The target is an SseB N-terminal domain-containing protein from Planctomycetota, possibly a single domain of it: MTFQSHVQALDAAITERNAKEIRSILLGLDFVLINIDDEDEGDGDEESMGALTAEIEDADVLVAFSSEENAGLFVGEMGDLFSEEDEVQGFVVDGETLLEFLPEGFGLLINPETEFKQIIDPDLATEVLELGESE

The starting design is a 66-residue minibinder: EENVRIKFFPLPDEFIRMFKSGGSEKARPVVFKLNKKKKYAGLSEKERRKILEDRLAKLLEEILNR

The two are predicted to dock like this:
Amino acid sequence: MTFQSHVQALDAAITERNAKEIRSILLGLDFVLINIDDEDEGDGDEESMGALTAEIEDADVLVAFSSEENAGLFVGEMGDLFSEEDEVQGFVVDGETLLEFLPEGFGLLINPETEFKQIIDPDLATEVLELGESE
Amino acid sequence: EENVRIKFFPLPDEFIRMFKSGGSEKARPVVFKLNKKKKYAGLSEKERRKILEDRLAKLLEEILNR
């Protein structure tokens, strides 16, 4: 599966709000999530790691990248906005694990800072997750 | 309309253990090296966060207007 082919298929499925096709496409991909530290963390307990999310107009989205290259472009442009270190950590997960991690009520913001950026709103993402619970 | 806020969301404990143990076939850690030119190094954390949020808000606007 080429990167460009899944982007076009995902765009079409999102436009049609076809949760079944969206789920099928996501399950066939790997994703990168960006680790971000809690800015209020002060006691040194590192057992709580976090993922980069954003609140957009009272809706939450999980930020994910469909390749390490796209994640690298984002970090290269924006990484020193959220890290004072020389490195940013991330997590490569498969699509099944991405959907297991996706919090209830969250949407997905895919590949920000690239020409391939896509958004799945929270309602559509919920439909995608509910398909996994049935059958 | 441009109300974007970056938020920390904690990973479930089982995923944290998986990543700390070096990963698995379902999940593995990855590291990205930052640009050596720290364009924003002179700014406070709050100022940097605001810039990031403004950039993400512009991205949302572009997605909705395409």

The structures and outcomes here are computed rather than measured, so read every effect on binding as a prediction.

The binder's first strand pairs with the target's backbone from Ala51 to Glu55, and its second from Val88 to Val92. Its first helix rests on target Met49, Phe91 and Phe101, while its second runs from target Leu81 toward Ile119. A lysine-rich binder loop faces the acidic stretch around target Asp80.

Is stronger binding predicted with leucine in place of Glu1 and aspartate in place of Pro12?

Result: No, it roughly matches the start, which is kept. Leu1 finds target Ile56 and Glu57, but Asp12 gives up proline's contact with target Phe101. The gain and loss may cancel.

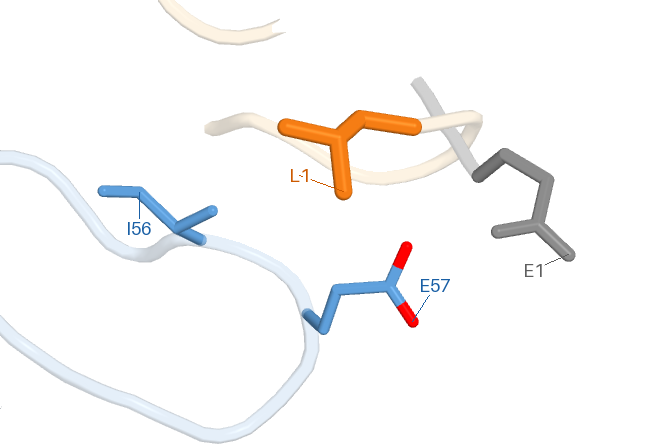
Leucine (orange) in place of Glu1 (gray), with target Ile56 and Glu57 (blue). These views use one predicted model apiece and draw its polar contacts as dashes; the discussion ignores those that don't recur across predictions.

With leucine in place of Phe9 and isoleucine in place of Leu59, does the modelled binder hold on any differently?

Result: Yes, it holds better, and both mutations carry forward. Leu9 keeps the ring's partners, including target Phe101 and Phe106, and Ile59 still meets target Pro112, Glu113 and Lys117. These unchanged contacts do not explain the gain.

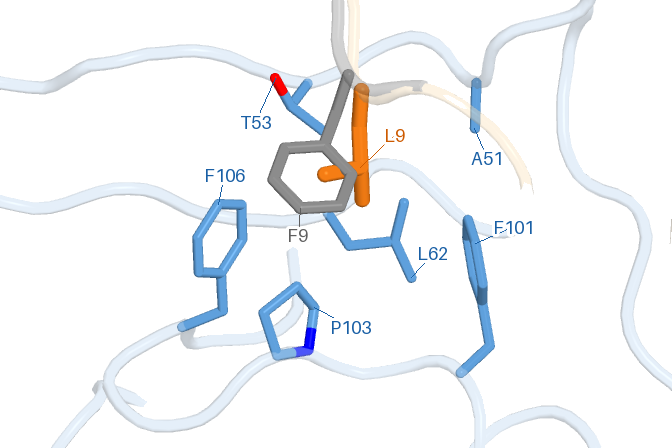
Leucine in place of Phe9, with target Phe101, Pro103 and Phe106.

Is the variant with isoleucine in place of both Tyr40 and Arg48 predicted to improve on the best design so far?

Result: No, it is a step backward. Ile40 loses tyrosine's packing against target Asp80 and Leu81, and Ile48 cannot keep arginine's salt bridge to target Glu84. This acidic patch probably suits longer, polar side chains.

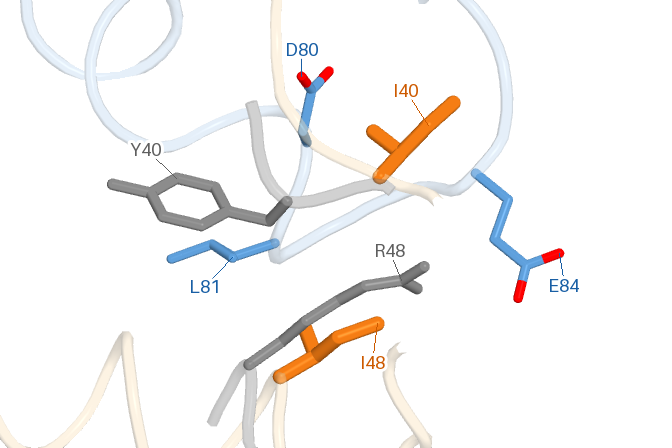
Isoleucine in place of Tyr40 and Arg48, with target Asp80, Leu81 and Glu84.

How do lysine in place of Leu9 and leucine in place of Arg28 alter recognition of the target?

Result: Predicted recognition worsens. Both keep their backbone hydrogen bonds, but Lys9 loses target Phe101 and Pro103, and Leu28 loses the salt bridge to target Glu68. Either a charge in a greasy site or the broken charge pair could be responsible.

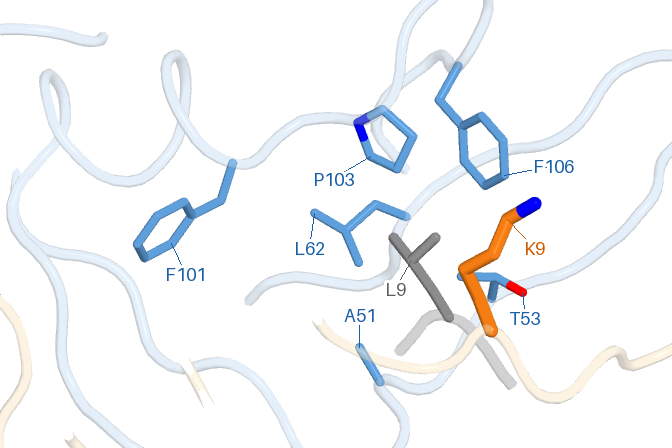
Lysine in place of Leu9, with target Phe101, Pro103 and Phe106.

Would a variant with isoleucine in place of Ala27 and glutamate in place of Ile59 be preferred?

Result: No, neither design is predicted to bind better, so the mutations are dropped. Ile27 settles against target Phe91 and Val93. Glu59 pairs with target Lys117 but sits near target Glu113, where repulsion may offset the gains.

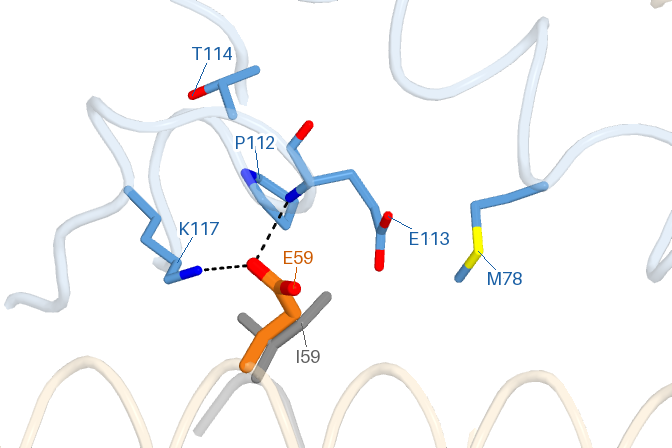
Glutamate in place of Ile59, with target Glu113 and Lys117.

Do glutamine in place of Phe8 and valine in place of Leu34 cost us any binding?

Result: No, predicted binding improves, and both stay. Gln8 adds a hydrogen bond to the backbone of target Ile36, which a phenyl ring cannot offer. Val34 trades target Val75 and Val88 for Asp80. Either mutation could supply the benefit.

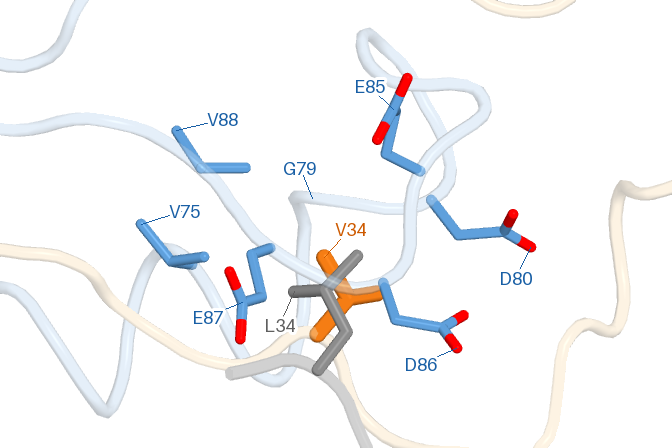
Valine in place of Leu34, with target Gly79, Asp80 and Asp86.

Does arginine in place of both Lys26 and Glu45 bring stronger binding?

Result: No, computed binding matches the best design so far, which stands. Arg26 forms salt bridges with target Asp94 and Glu100, and Arg45 removes a negative charge near target Glu39 and Glu84. Perhaps water screens these charges too well for them to matter.

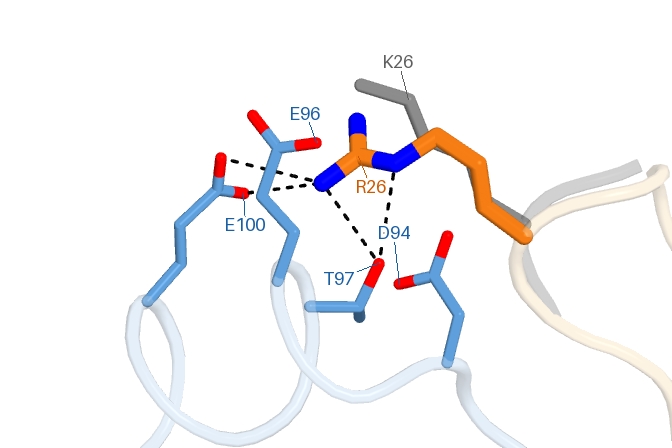
Arginine in place of Lys26, with target Asp94, Thr97 and Glu100.

If we put leucine in place of both Phe19 and Phe32, does the binder's grip change?

Result: Not really; the prediction is much as before, and neither is kept. Leu19 still touches target Phe91 but leaves Met49. Leu32 retains target Ala71 and Val75 from the ring's broader pocket, so smaller hydrophobic side chains appear tolerable.

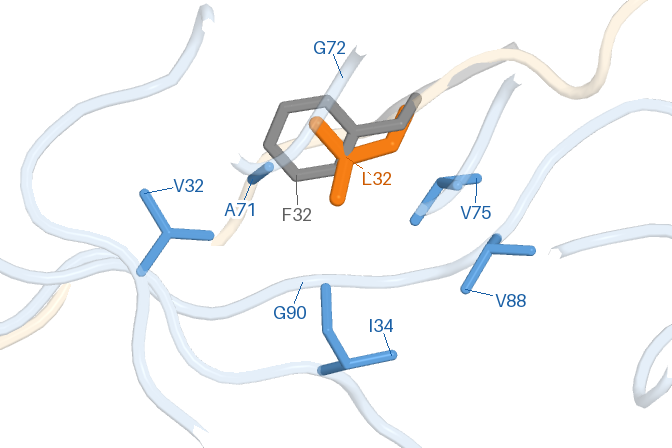
Leucine in place of Phe32, with target Ile34, Ala71 and Val75.

Is an improvement expected from valine in place of Glu2 and isoleucine in place of Phe19?

Result: Yes, and this becomes the best design so far. Val2 removes a like charge beside target Glu57, while Ile19, like leucine earlier, keeps target Phe91 and leaves Met49. Reduced repulsion is a plausible cause, though neither mutation is tested alone.

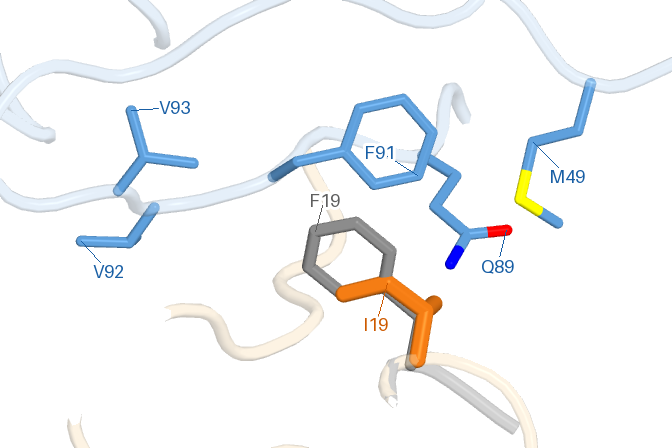
Isoleucine in place of Phe19, with target Met49 and Phe91.

What does serine in place of Ile6 do to recognition?

Result: Modelled recognition worsens, so Ile6 stays. Isoleucine lies against target Leu52, which the small, polar serine hardly reaches. This lone mutation suggests that the paired strands need hydrophobic packing as well as hydrogen bonds.

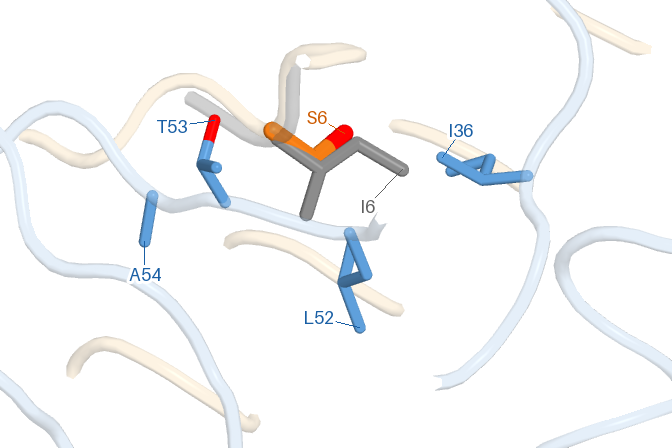
Serine in place of Ile6, with target Leu52, Thr53 and Ala54.

Would valine in place of Leu60 be preferred for engaging the target?

Result: Yes, it is predicted to bind better and is adopted. Val60 keeps target Ile56 and adds Ile119. Binder Arg55 also gains target Glu77, and binder Leu56 meets target Phe74, so the shorter side chain may let the helix seat more snugly.

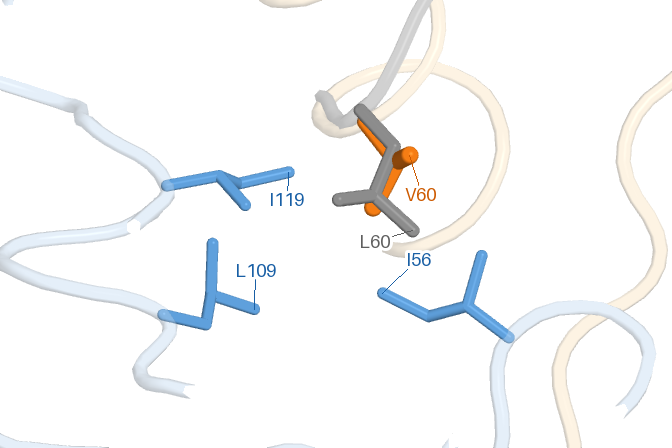
Valine in place of Leu60, with target Ile56, Leu109 and Ile119.

Is there any cost to lysine in place of Glu45?

Result: No, predicted binding holds, but without a gain Glu45 stays. Glutamate has no steady partner here, and lysine only grazes target Glu39 and Glu84. As with arginine earlier, the charge at this position seems unimportant.

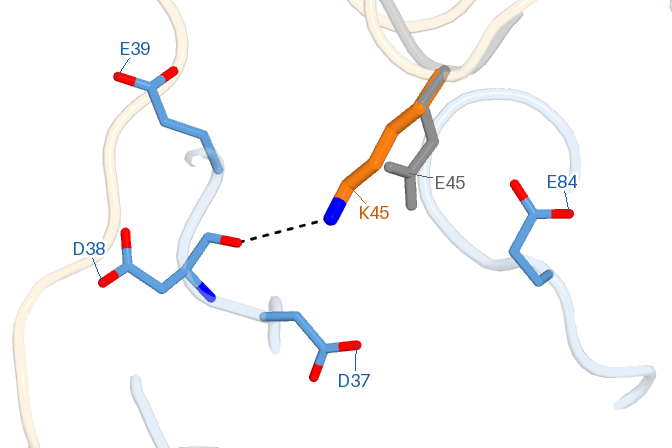
Lysine in place of Glu45, with target Glu39 and Glu84.

Do isoleucine in place of Phe15 and serine in place of Lys36 strengthen binding?

Result: No, computed binding is about level, and the variant is set aside. Ile15 exchanges target Phe91, Val93 and Phe101 for Thr97. Ser36 loses a salt bridge to target Asp80 and hydrogen bonds to the nearby backbone. New contacts from binder Ile19 and Lys20 to target Met49 may compensate.

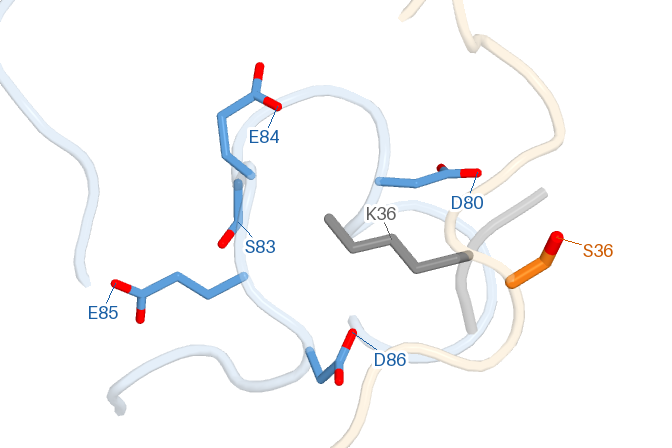
Serine in place of Lys36, with target Asp80, Ser83 and Glu84.

With arginine in place of Lys7 and lysine in place of Val34, does the binder hold on differently?

Result: Yes, its predicted hold loosens. Arg7 switches its salt bridge from target Asp60 to Glu55. Lys34 loses the backbone pairing with target Asp86 and bonds to target Asp80 and Ser83 as binder Lys36 lets go of them, so the two lysines may compete.

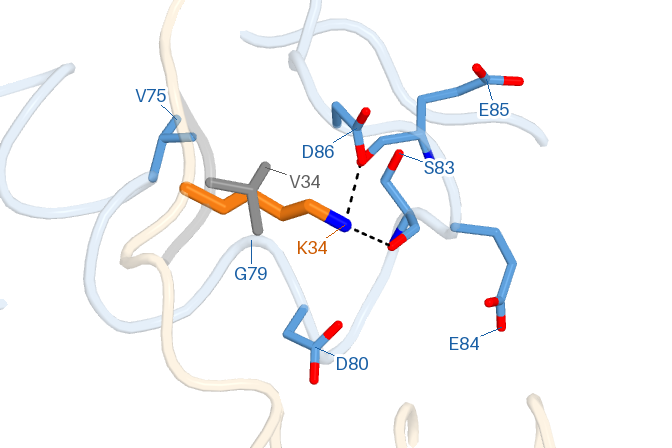
Lysine in place of Val34, with target Asp80, Ser83 and Asp86.

Are arginine in place of Gln8 and isoleucine in place of Phe15 predicted to beat the best design so far?

Result: Yes, and both carry forward. Arg8 keeps the hydrogen bond to target Ile36, adds others to target Ser48 and Thr53, and lies against acidic target Asp38. Ile15 only brushes target Thr97. Its earlier appearance in a neutral pair points toward Arg8 as the cause, without proving it.

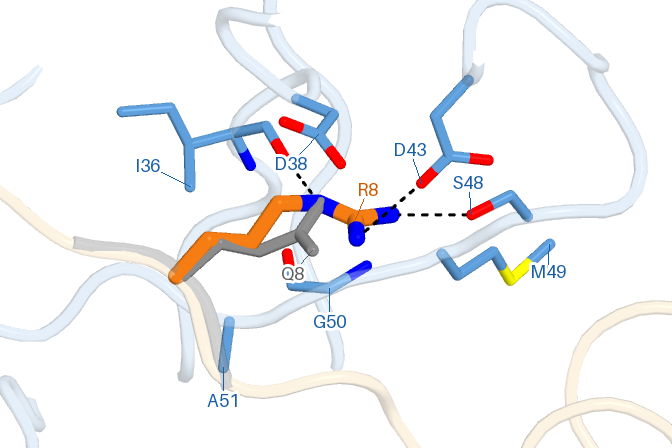
Arginine in place of Gln8, with target Ile36, Asp38 and Ser48.

How does glycine in place of both Phe32 and Lys36 affect recognition?

Result: Predicted recognition declines. Gly32 keeps its backbone bond to target Val88 but empties the pocket around target Ala71 and Val75, and Gly36 loses all steady contact. Since serine seems tolerable at position 36, the empty pocket or glycine's flexibility is the likelier cause.

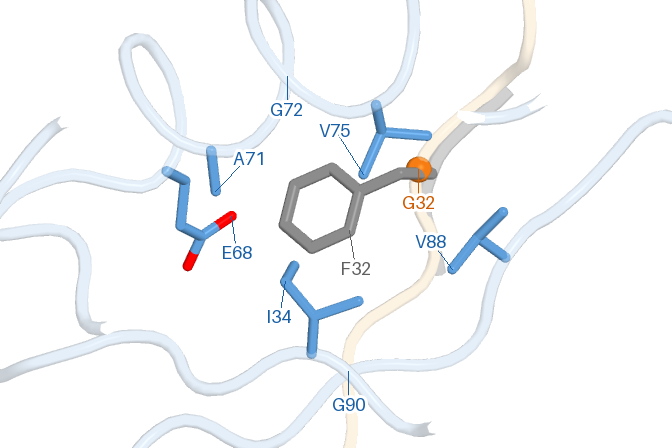
Glycine in place of Phe32, with target Ala71, Val75 and Val88.

The best design overall, predicted to bind far better than the start, carries the new residues Val2, Arg8, Leu9, Ile15, Ile19, Val34, Ile59 and Val60: EVNVRIKRLPLPDEIIRMIKSGGSEKARPVVFKVNKKKKYAGLSEKERRKILEDRLAKIVEEILNR

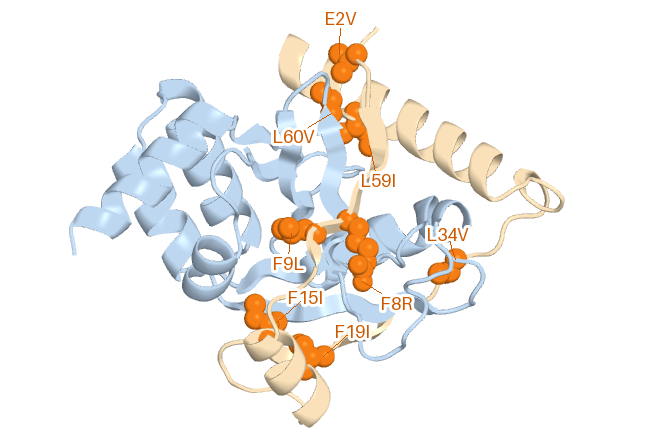
The final complex, with the target pale blue, the binder pale orange and the side chains that differ from the start as orange spheres.

Against this target, the predictions favor two backbone-paired strands supported by hydrophobic side chains: binder Ile6 on target Leu52, binder Leu9 by target Phe101, and phenylalanine or perhaps leucine at binder position 32 against target Ala71 and Val75. On the binder's helices they favor compact, branched side chains, most clearly Val60, with Ile19 and Ile59 supported only as members of pairs.

Near the target's acidic patches, they favor arginine at binder position 8 and keeping Arg28, Tyr40 and Arg48, while added positive charge at position 45 brings no evident benefit. The clearest thing to avoid is a small polar residue at binder position 6. Paired mutations also caution against lysine at 9 or 34, glycine at 32, and possibly an acidic residue at 2.